Engineer: The target is a bacterial gluconate 2-dehydrogenase subunit 3 family protein: MLEAQAPADRAELANETTPTVAALFQKSTDRLDPFTRDCFAYLGPFAPKPATFDLEAMKAVWQVEDAKPTVKVLVDRGLLEYVPSMDRYQMHALLVMHANSLLTD

The starting binder is a nanobody: QVQLQESGGGLVQAGGSLRLSCAASGSGFVIFNMDWDRQAPGKQRELVATIALNRSTNYADSVKGRFTISRDNAKNTVYLQMNSLKPEDTAVYYCNAKWVTGSGKTGAYWGQGTQVTVSS

Structure prediction before any mutation:
Amino acid sequence: MLEAQAPADRAELANETTPTVAALFQKSTDRLDPFTRDCFAYLGPFAPKPATFDLEAMKAVWQVEDAKPTVKVLVDRGLLEYVPSMDRYQMHALLVMHANSLLTD
Amino acid sequence: QVQLQESGGGLVQAGGSLRLSCAASGSGFVIFNMDWDRQAPGKQRELVATIALNRSTNYADSVKGRFTISRDNAKNTVYLQMNSLKPEDTAVYYCNAKWVTGSGKTGAYWGQGTQVTVSS
């Protein structure tokens, strides 16, 4: 019969998982040009899925006449999810957390 | 719903300094622009300083070089550092936040104001 592992082992596994996921998000956003990376970060204050937001919200946030080019980059990179049935967009909670982390000076 | 809390006003002698703060709270919206306005007794409200989400700033000519606006996007807080204060700077200072929801609805919310009095 196998013994249960100590709580410290679970804490160590959680630490490894957390840094790995954060590093992957950081690499993905590091590959963006500076304007697009800022645009991603500025979406952090919106609520995560299942909440959604639309093109007009992103136009206002980014203060651009056309949000579609930037939205396409973010969707193609997996940083933003399109919801076809609603013609709206959403972000997974972990990506919202990452976007908010990029709002620092 | 957006709520604004202003602080940092008071009485100061000419040549002195004050730092105003305005913290915005709430969720489900983005504050894309924050302003400081002021209104002296018997005068119209005037823009003092503005700061965009990307930290781009603009100032009224009367305060350039003396006042600095800044923001902490993680805290949804804007600051106004006021140096070399003059009696002409005496006014109620108001924070204004321009916001947008996920549905593209925009609006503006004003704080209640904080009094700044500069004695000669």

How does it sit?

Analyst: All three binding loops reach the target. Numbering runs sequentially along each chain, without an antibody scheme. In CDR1, the binder's Val30 rests against the target's Pro45, Phe46 and Val61, and its Phe32 against Gln63. In CDR2, Leu53 lies on the target's Tyr42, and Arg55 hydrogen-bonds to the backbone of target Leu103. In CDR3, Val100 meets the target's Ala60 and Val61, while the backbone of Gly102 hydrogen-bonds to target Asp54 and Arg88. Every structure and binding effect here comes from a prediction model, not a laboratory measurement.

Engineer: Take F29Y/L53R. Binder Phe29 grazes target Pro45, and Leu53 lies on target Tyr42. How would this variant fare against the start?

Analyst: Likely far worse. The model finds no reliable placement for it. Arginine puts a charge where leucine covered an aromatic ring, which may be costly, but the two mutations cannot be separated.

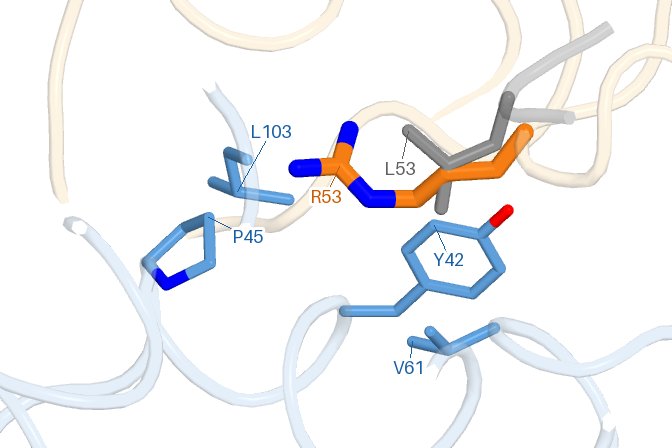
L53R near target Tyr42, Pro45, Val61 and Leu103, with the old side chain gray, the new one orange and target residues blue. Dashes in these pictures mark polar contacts in a single prediction; the text goes by what most predictions agree on, which may be fewer bonds.

Engineer: Describe the change in predicted affinity from L53I alone, at that same contact with target Tyr42.

Analyst: Predicted affinity holds about steady. Isoleucine also rests on Tyr42, so a similarly sized hydrocarbon apparently does the same job. The start remains the working design.

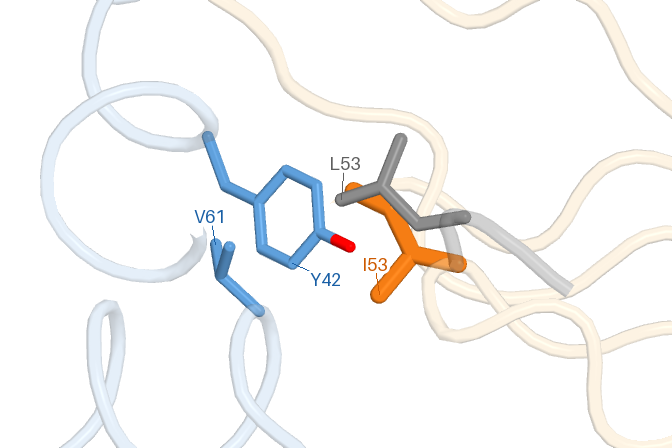
L53I beside target Tyr42 and Val61.

Engineer: Consider G28E/F29E/V30W/N54Y. Binder Gly28 has no steady contact, Phe29 grazes target Pro45, Val30 sits against Pro45, Phe46 and Val61, and binder Asn54 skims target Tyr42. What is the impact on binding strength?

Analyst: Predicted strength drops sharply, and no dependable pose emerges. A bulky tryptophan and two acids beside a nonpolar patch are plausible causes, though none is isolated.

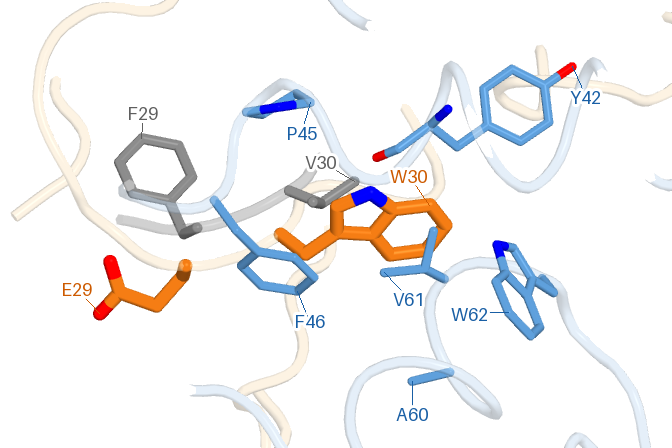
V30W and F29E laid onto the earlier pose, near target Tyr42, Pro45, Phe46 and Val61.

Engineer: Tighter or looser after G28L/L53V/T101F/G102M? Binder Gly28 lacks a steady partner, Leu53 covers target Tyr42, Thr101 brushes target Phe46 and Ala57, and Gly102 bonds through its backbone to target Asp54 and Arg88.

Analyst: Much looser, by prediction, with no trustworthy placement. Enlarging neighboring CDR3 residues could disturb those backbone bonds, but any of the four mutations might be responsible.

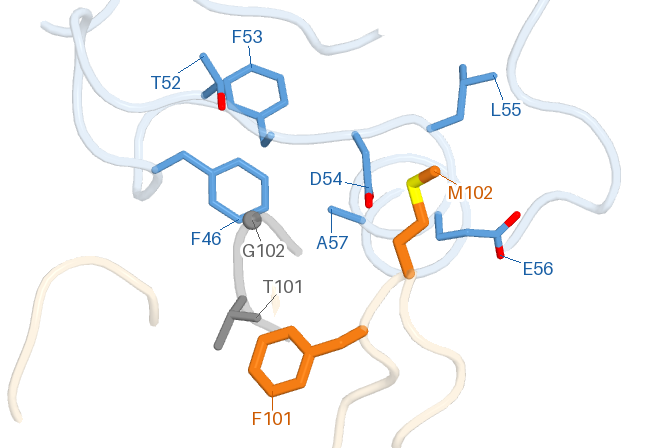
G102M and T101F laid onto the earlier pose, near target Phe46, Phe53, Asp54 and Ala57.

Engineer: Does G102P alone weaken binding? That is the glycine bonded to target Asp54 and Arg88.

Analyst: No, it is predicted to strengthen it. Proline keeps those backbone bonds and adds packing against the target's Phe46 and Phe53. Its ring probably supplies the nonpolar surface that glycine lacks, and may also stiffen the loop. This becomes the working design.

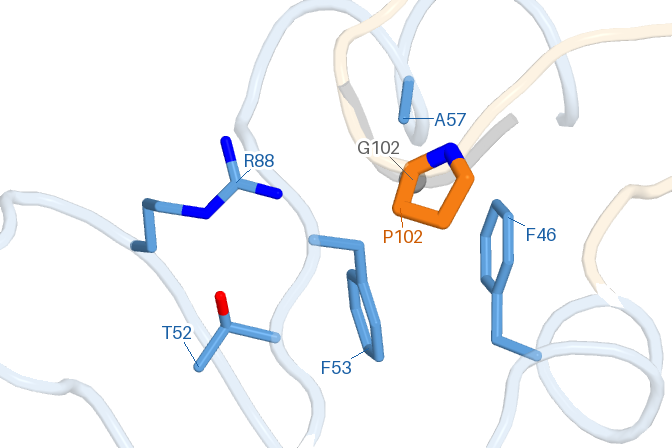
G102P among target Phe46, Thr52, Phe53, Ala57 and Arg88.

Engineer: Binder Ser103 only skims target Asp54 and Arg88. Does S103E make the binder stick better?

Analyst: No, predicted binding gets worse. Glutamate remains at the fringe of both residues and forms no salt bridge. Binder Phe32 picks up target Ala60 and Val100 picks up Phe46, but an unpaired acid near Asp54 may cost more than those contacts return.

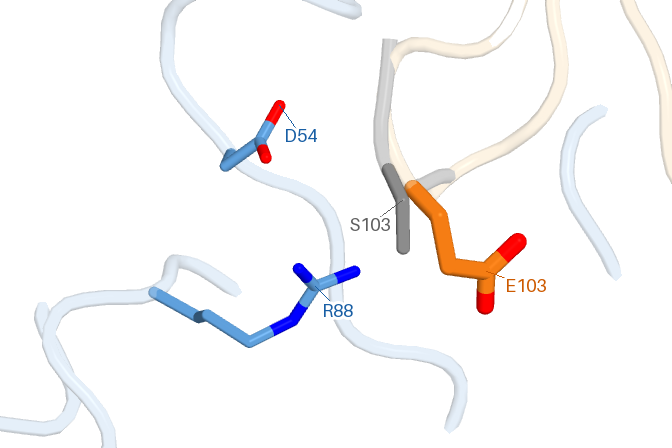
S103E beside target Asp54 and Arg88.

Engineer: Next is R55Y/P102N/S103K/G104K. In the working design, binder Arg55 forms a salt bridge with target Asp105, and Pro102 nestles against target Phe46 and Phe53. Ser103 skims target Asp54 and Arg88, and Gly104 brushes target Asp54, Glu56 and Ala57. How would it compare?

Analyst: Likely far worse, and the model cannot settle on a pose. The variant removes the bridging arginine and the proline ring while putting lysines near target Arg88. Any of these could contribute.

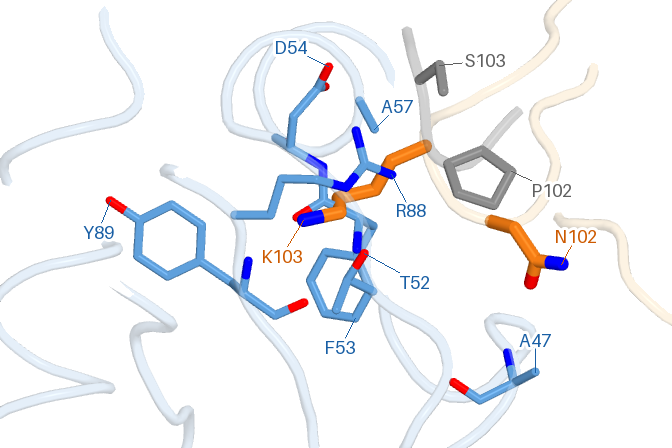
P102N and S103K laid onto the earlier pose, near target Phe53, Asp54 and Arg88.

Engineer: What happens to predicted affinity with V30M/V100L? Binder Val30 contacts target Pro45, Phe46 and Val61, and Val100 contacts target Ala57, Ala60 and Val61.

Analyst: It falls steeply, with no convincing placement. Both replacements are still hydrophobic, so size or shape is the likelier problem. The valines share target Val61, and longer side chains may hold the surfaces apart.

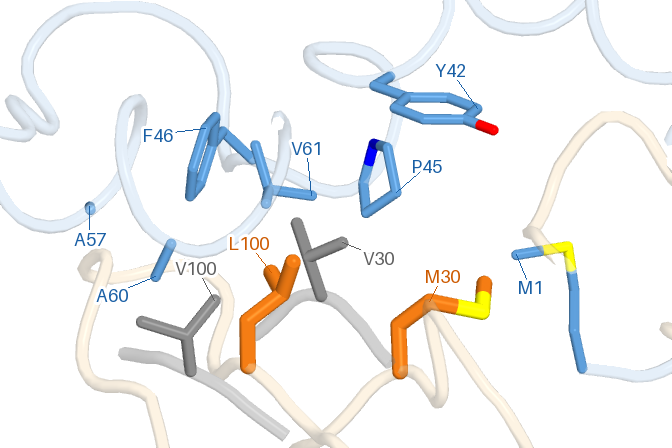
V100L and V30M near target Pro45, Phe46, Ala57, Ala60 and Val61.

Engineer: How does L53M/N54M/P102I/S103D affect binding strength? Binder Leu53 now touches target Tyr42 and Val61, with a backbone bond to Tyr42, which Asn54 grazes. Pro102 lies against target Phe46 and Phe53, and Ser103 skims target Asp54 and Arg88.

Analyst: Predicted strength decreases. Binder Met53 trades target Val61 for Pro45, and Met54 spreads over target Phe35, Asp38, Cys39, Tyr42 and Trp62. Ile102 keeps the proline's contacts, while Asp103 forms a salt bridge with target Arg88, close to the like-charged Asp54. The contacts don't explain the decline, and a larger footprint is evidently no guarantee.

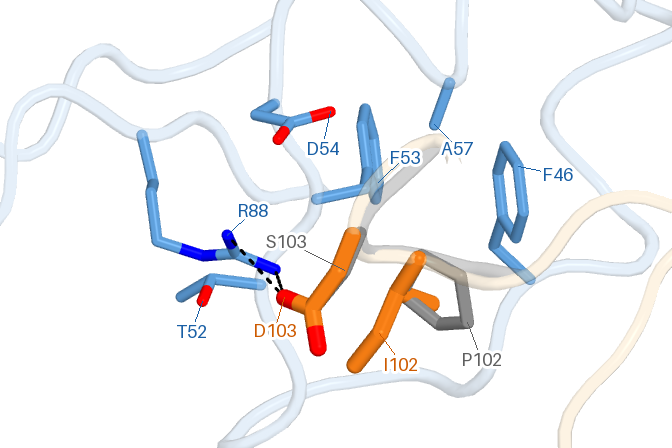
P102I and S103D near target Phe46, Phe53, Asp54 and Arg88.

Engineer: Tighter or looser with L53I/S103D? Again, binder Leu53 touches target Tyr42 and Val61, and Ser103 skims target Asp54 and Arg88.

Analyst: Tighter, in the model. Binder Ile53 keeps Tyr42 but gives up Val61. Asp103 bridges to target Arg88 despite the nearby Asp54. Binder Phe32 also gains a backbone bond to target Gln63, and Val100 reaches Phe46. L53I was neutral on the starting design, so aspartate is the likelier contributor, perhaps because its shorter chain places the charge better than glutamate's. Both mutations enter the working design.

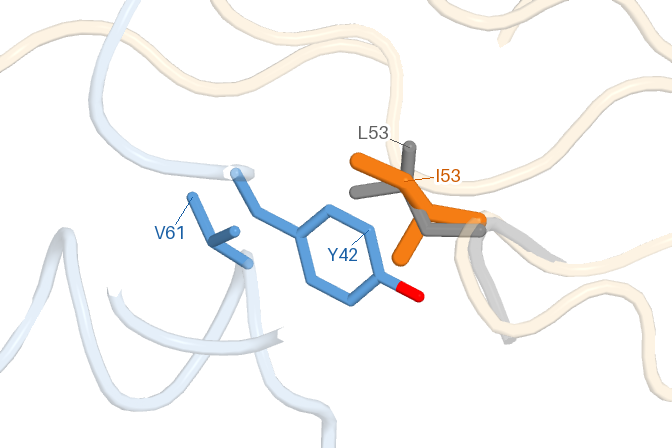
L53I next to target Tyr42 and Val61.

Engineer: Binder Phe32 now contacts target Val61 and Gln63, and Thr101 brushes target Phe46 and Ala57. Does F32I/T101D weaken binding?

Analyst: No, the prediction is stronger binding, and both mutations are carried forward. Ile32 touches only Val61, and Asp101 stays peripheral. Binder Val100 shifts from target Phe46 to Val61, while Ile53 loses its backbone bond to Tyr42 and Arg55 its bridge to Asp105. A smaller residue at 32 might seat better on Val61, but the contacts give no clear explanation.

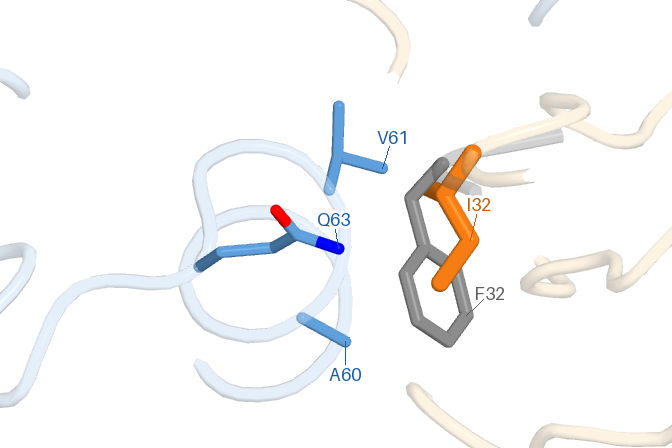
F32I beside target Ala60, Val61 and Gln63.

Engineer: Does V30L/D103Y improve the grip? Binder Val30 rests on target Pro45, Phe46 and Val61, and Asp103 pairs with target Arg88.

Analyst: No, predicted binding is much worse. Leu30 reaches the same partners, Tyr103 lies against Arg88 without a salt bridge, and binder Val100 loses target Ala57. The lost charge pair, crowding at position 30, or both could account for it.

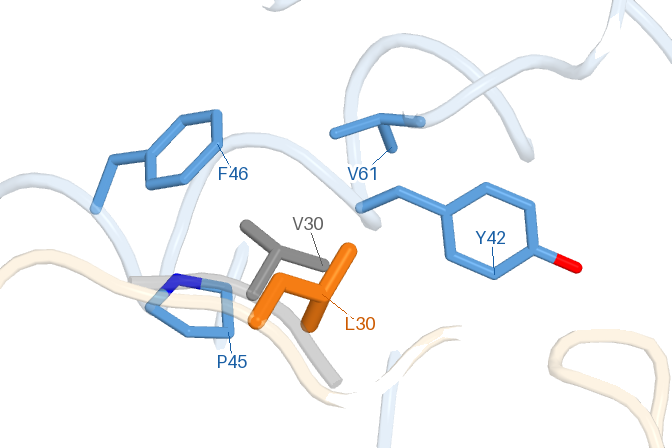
V30L among target Tyr42, Pro45, Phe46 and Val61.

Engineer: How would I32F/K98R/D101T/P102G compare with the working design? Binder Ile32 touches target Val61, Lys98 has no steady contact, Asp101 brushes target Phe46 and Ala57, and Pro102 has its aromatic packing and backbone bonds.

Analyst: Likely far worse. Phe32 touches target Ala60 and Val61, Arg98 finds no partner, and Thr101 grazes Phe46. Gly102 loses both the packing and the bonds to target Asp54 and Arg88, and binder framework residue Asn73 leaves target Leu103. This fits proline anchoring the loop, though the other mutations may share the cost.

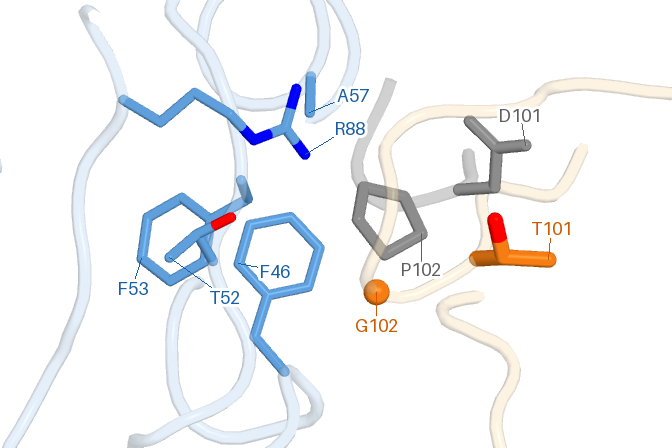
P102G and D101T near target Phe46, Thr52, Phe53, Ala57 and Arg88.

Engineer: Describe the predicted effect of F29V/S56R/W99D/K105E. Binder Phe29 grazes target Pro45 and Phe46, while binder Ser56, Trp99 and Lys105 have no steady contacts.

Analyst: Predicted affinity rises, making this the working design. Val29 still only grazes the same residues, and the other three find no steady partners. Binder Arg55 does regain its salt bridge with target Asp105. The benefit may be indirect, through loop shape or overall charge, and no single mutation can be credited.

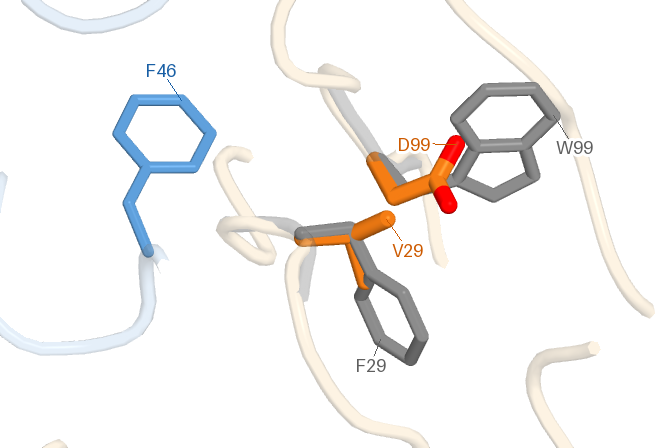
F29V and W99D with target Phe46.

Engineer: What does V29F/I32F do to binding strength? Binder Val29 sits at the edge of target Pro45 and Phe46, and Ile32 on target Val61.

Analyst: It decreases in the prediction. Phe29 remains marginal, and Phe32 rests on target Gln63 instead of Val61. Binder Asn33 loses a hydrogen bond to Gln63, and Arg55 loses target Asp105. The rings may shift how CDR1 sits, though their separate effects are unknown.

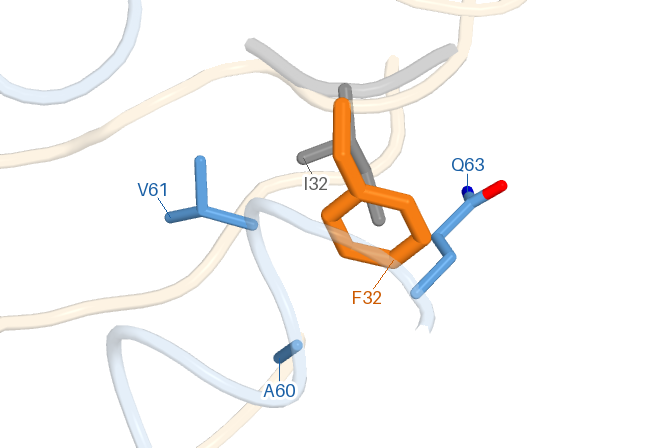
I32F near target Ala60, Val61 and Gln63.

Engineer: Tighter or looser with V30W alone, replacing the valine against target Pro45, Phe46 and Val61?

Analyst: Far looser, as modelled. Tryptophan keeps Pro45 and Val61, rests on target Tyr42 and hydrogen-bonds to its backbone, but loses Phe46. The site probably suits a compact side chain, which agrees with the poor predictions for every variant that enlarges Val30.

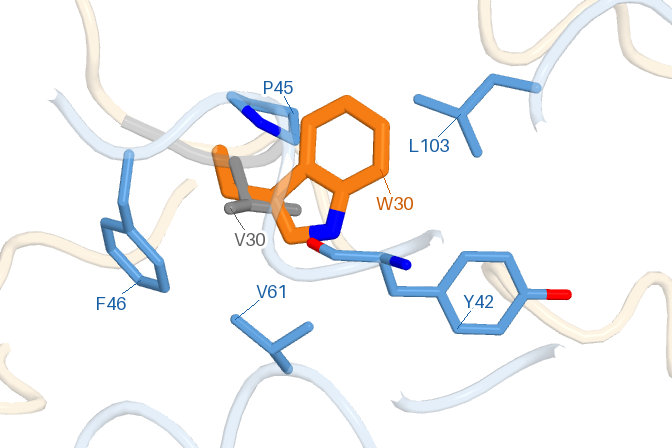
V30W among target Tyr42, Pro45, Phe46, Val61 and Leu103.

Engineer: Does P102N alone weaken binding? The proline lies against target Phe46 and Phe53, with backbone bonds to Asp54 and Arg88.

Analyst: Yes, it is expected to. Asparagine keeps all of those contacts and even adds a hydrogen bond to the backbone of target Thr52. That apparently fails to repay the loss of a rigid ring, or the cost of placing a polar amide against aromatics.

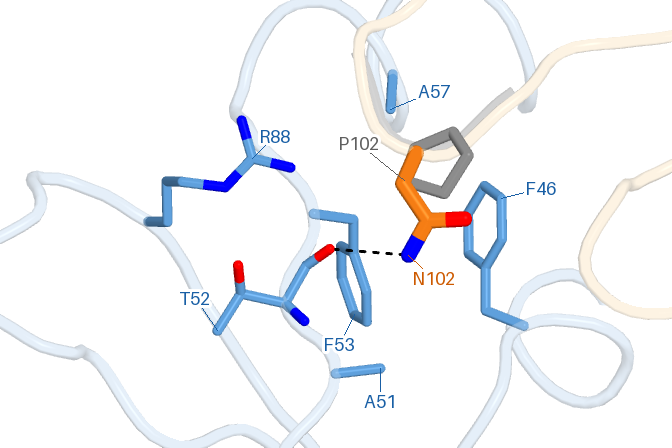
P102N near target Phe46, Thr52, Phe53 and Arg88.

Engineer: Does G28V/I32L make the binder hold on better? Binder Gly28 now brushes target Pro45, Phe46 and Ala47, and Ile32 touches target Val61.

Analyst: No, predicted binding is far worse. Leu32 keeps Val61, but Val28 has no steady contact. Binder Val100 loses target Ala57 and Val61, and framework Ala74 loses target Thr104. Losses so widely spread suggest the binder shifts, perhaps because CDR1 needs glycine's flexibility or isoleucine's shape.

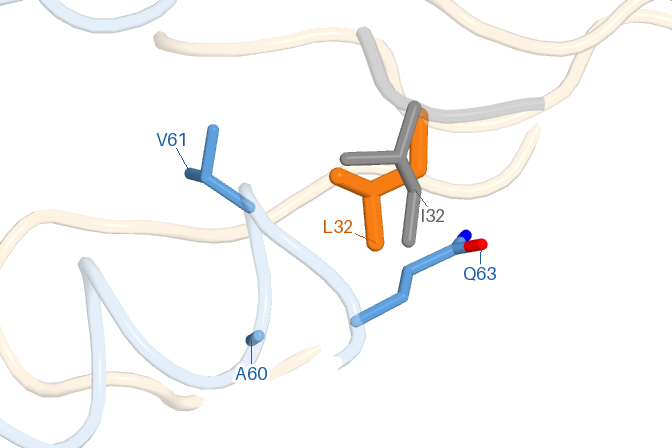
I32L beside target Ala60, Val61 and Gln63.

Engineer: How would D103R/G104N fare? Binder Asp103 pairs with target Arg88 near Asp54, and Gly104 skims target Asp54, Glu56, Ala57 and Ala60.

Analyst: Likely far worse, with no reliable pose. Arginine might seem suited to target Asp54, but it replaces the salt bridge with a like charge facing Arg88. Replacing the glycine could also strain the loop.

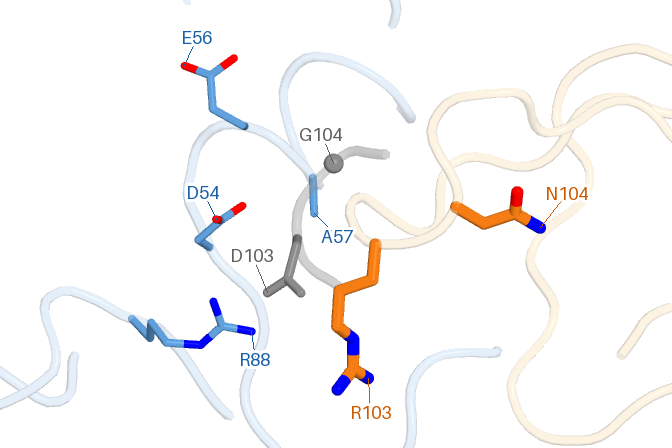
D103R and G104N laid onto the earlier pose, near target Asp54, Glu56, Ala57 and Arg88.

Engineer: Which design comes out best overall?

Analyst: The one carrying F29V/F32I/L53I/S56R/W99D/T101D/G102P/S103D/K105E. It is predicted to bind far better than the start, with a confidently modelled interface.

Its sequence is: QVQLQESGGGLVQAGGSLRLSCAASGSGVVIINMDWDRQAPGKQRELVATIAINRRTNYADSVKGRFTISRDNAKNTVYLQMNSLKPEDTAVYYCNAKDVDPDGETGAYWGQGTQVTVSS

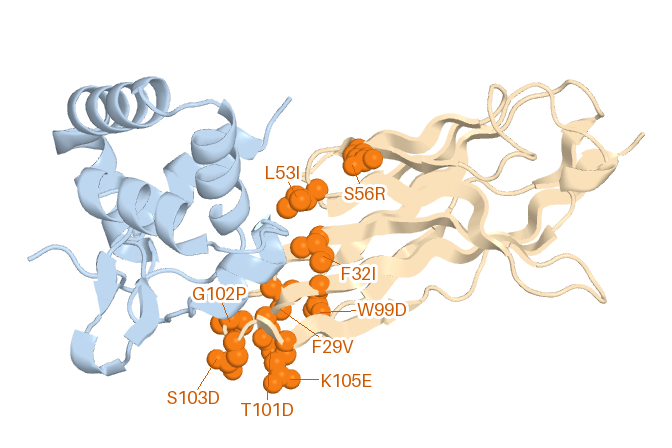
The whole final complex, with the target pale blue, the binder pale orange and side chains that differ from the start as orange spheres.

Engineer: So what does this target want from a binder?

Analyst: The predictions favor compact hydrophobic residues on the target's nonpolar patch: binder Val30 against Pro45, Phe46 and Val61, Ile32 on Val61, and Val100 on Ala57, Ala60 and Val61. Isoleucine or leucine at binder position 53 covers target Tyr42. The clearest single gain is proline at 102, which meets target Phe46 and Phe53 while keeping the backbone bonds to Asp54 and Arg88.

Around that core, the favored design pairs binder Asp103 with target Arg88, Arg55 with target Asp105, and Asn33 with target Gln63. Its framework Asn73 and Ala74 rest on target Leu103, with Ala74 also touching Thr104.

The predictions argue against bulk at binder position 30, glycine or asparagine at 102, and glutamate at 103. Less certainly, since these come only in combinations, they disfavor a positive charge at 53 or 103, phenylalanine at 32, a larger residue at 100, and replacing Gly28 or Gly104. Added contacts alone are a poor guide here, and side-chain fit appears to matter more.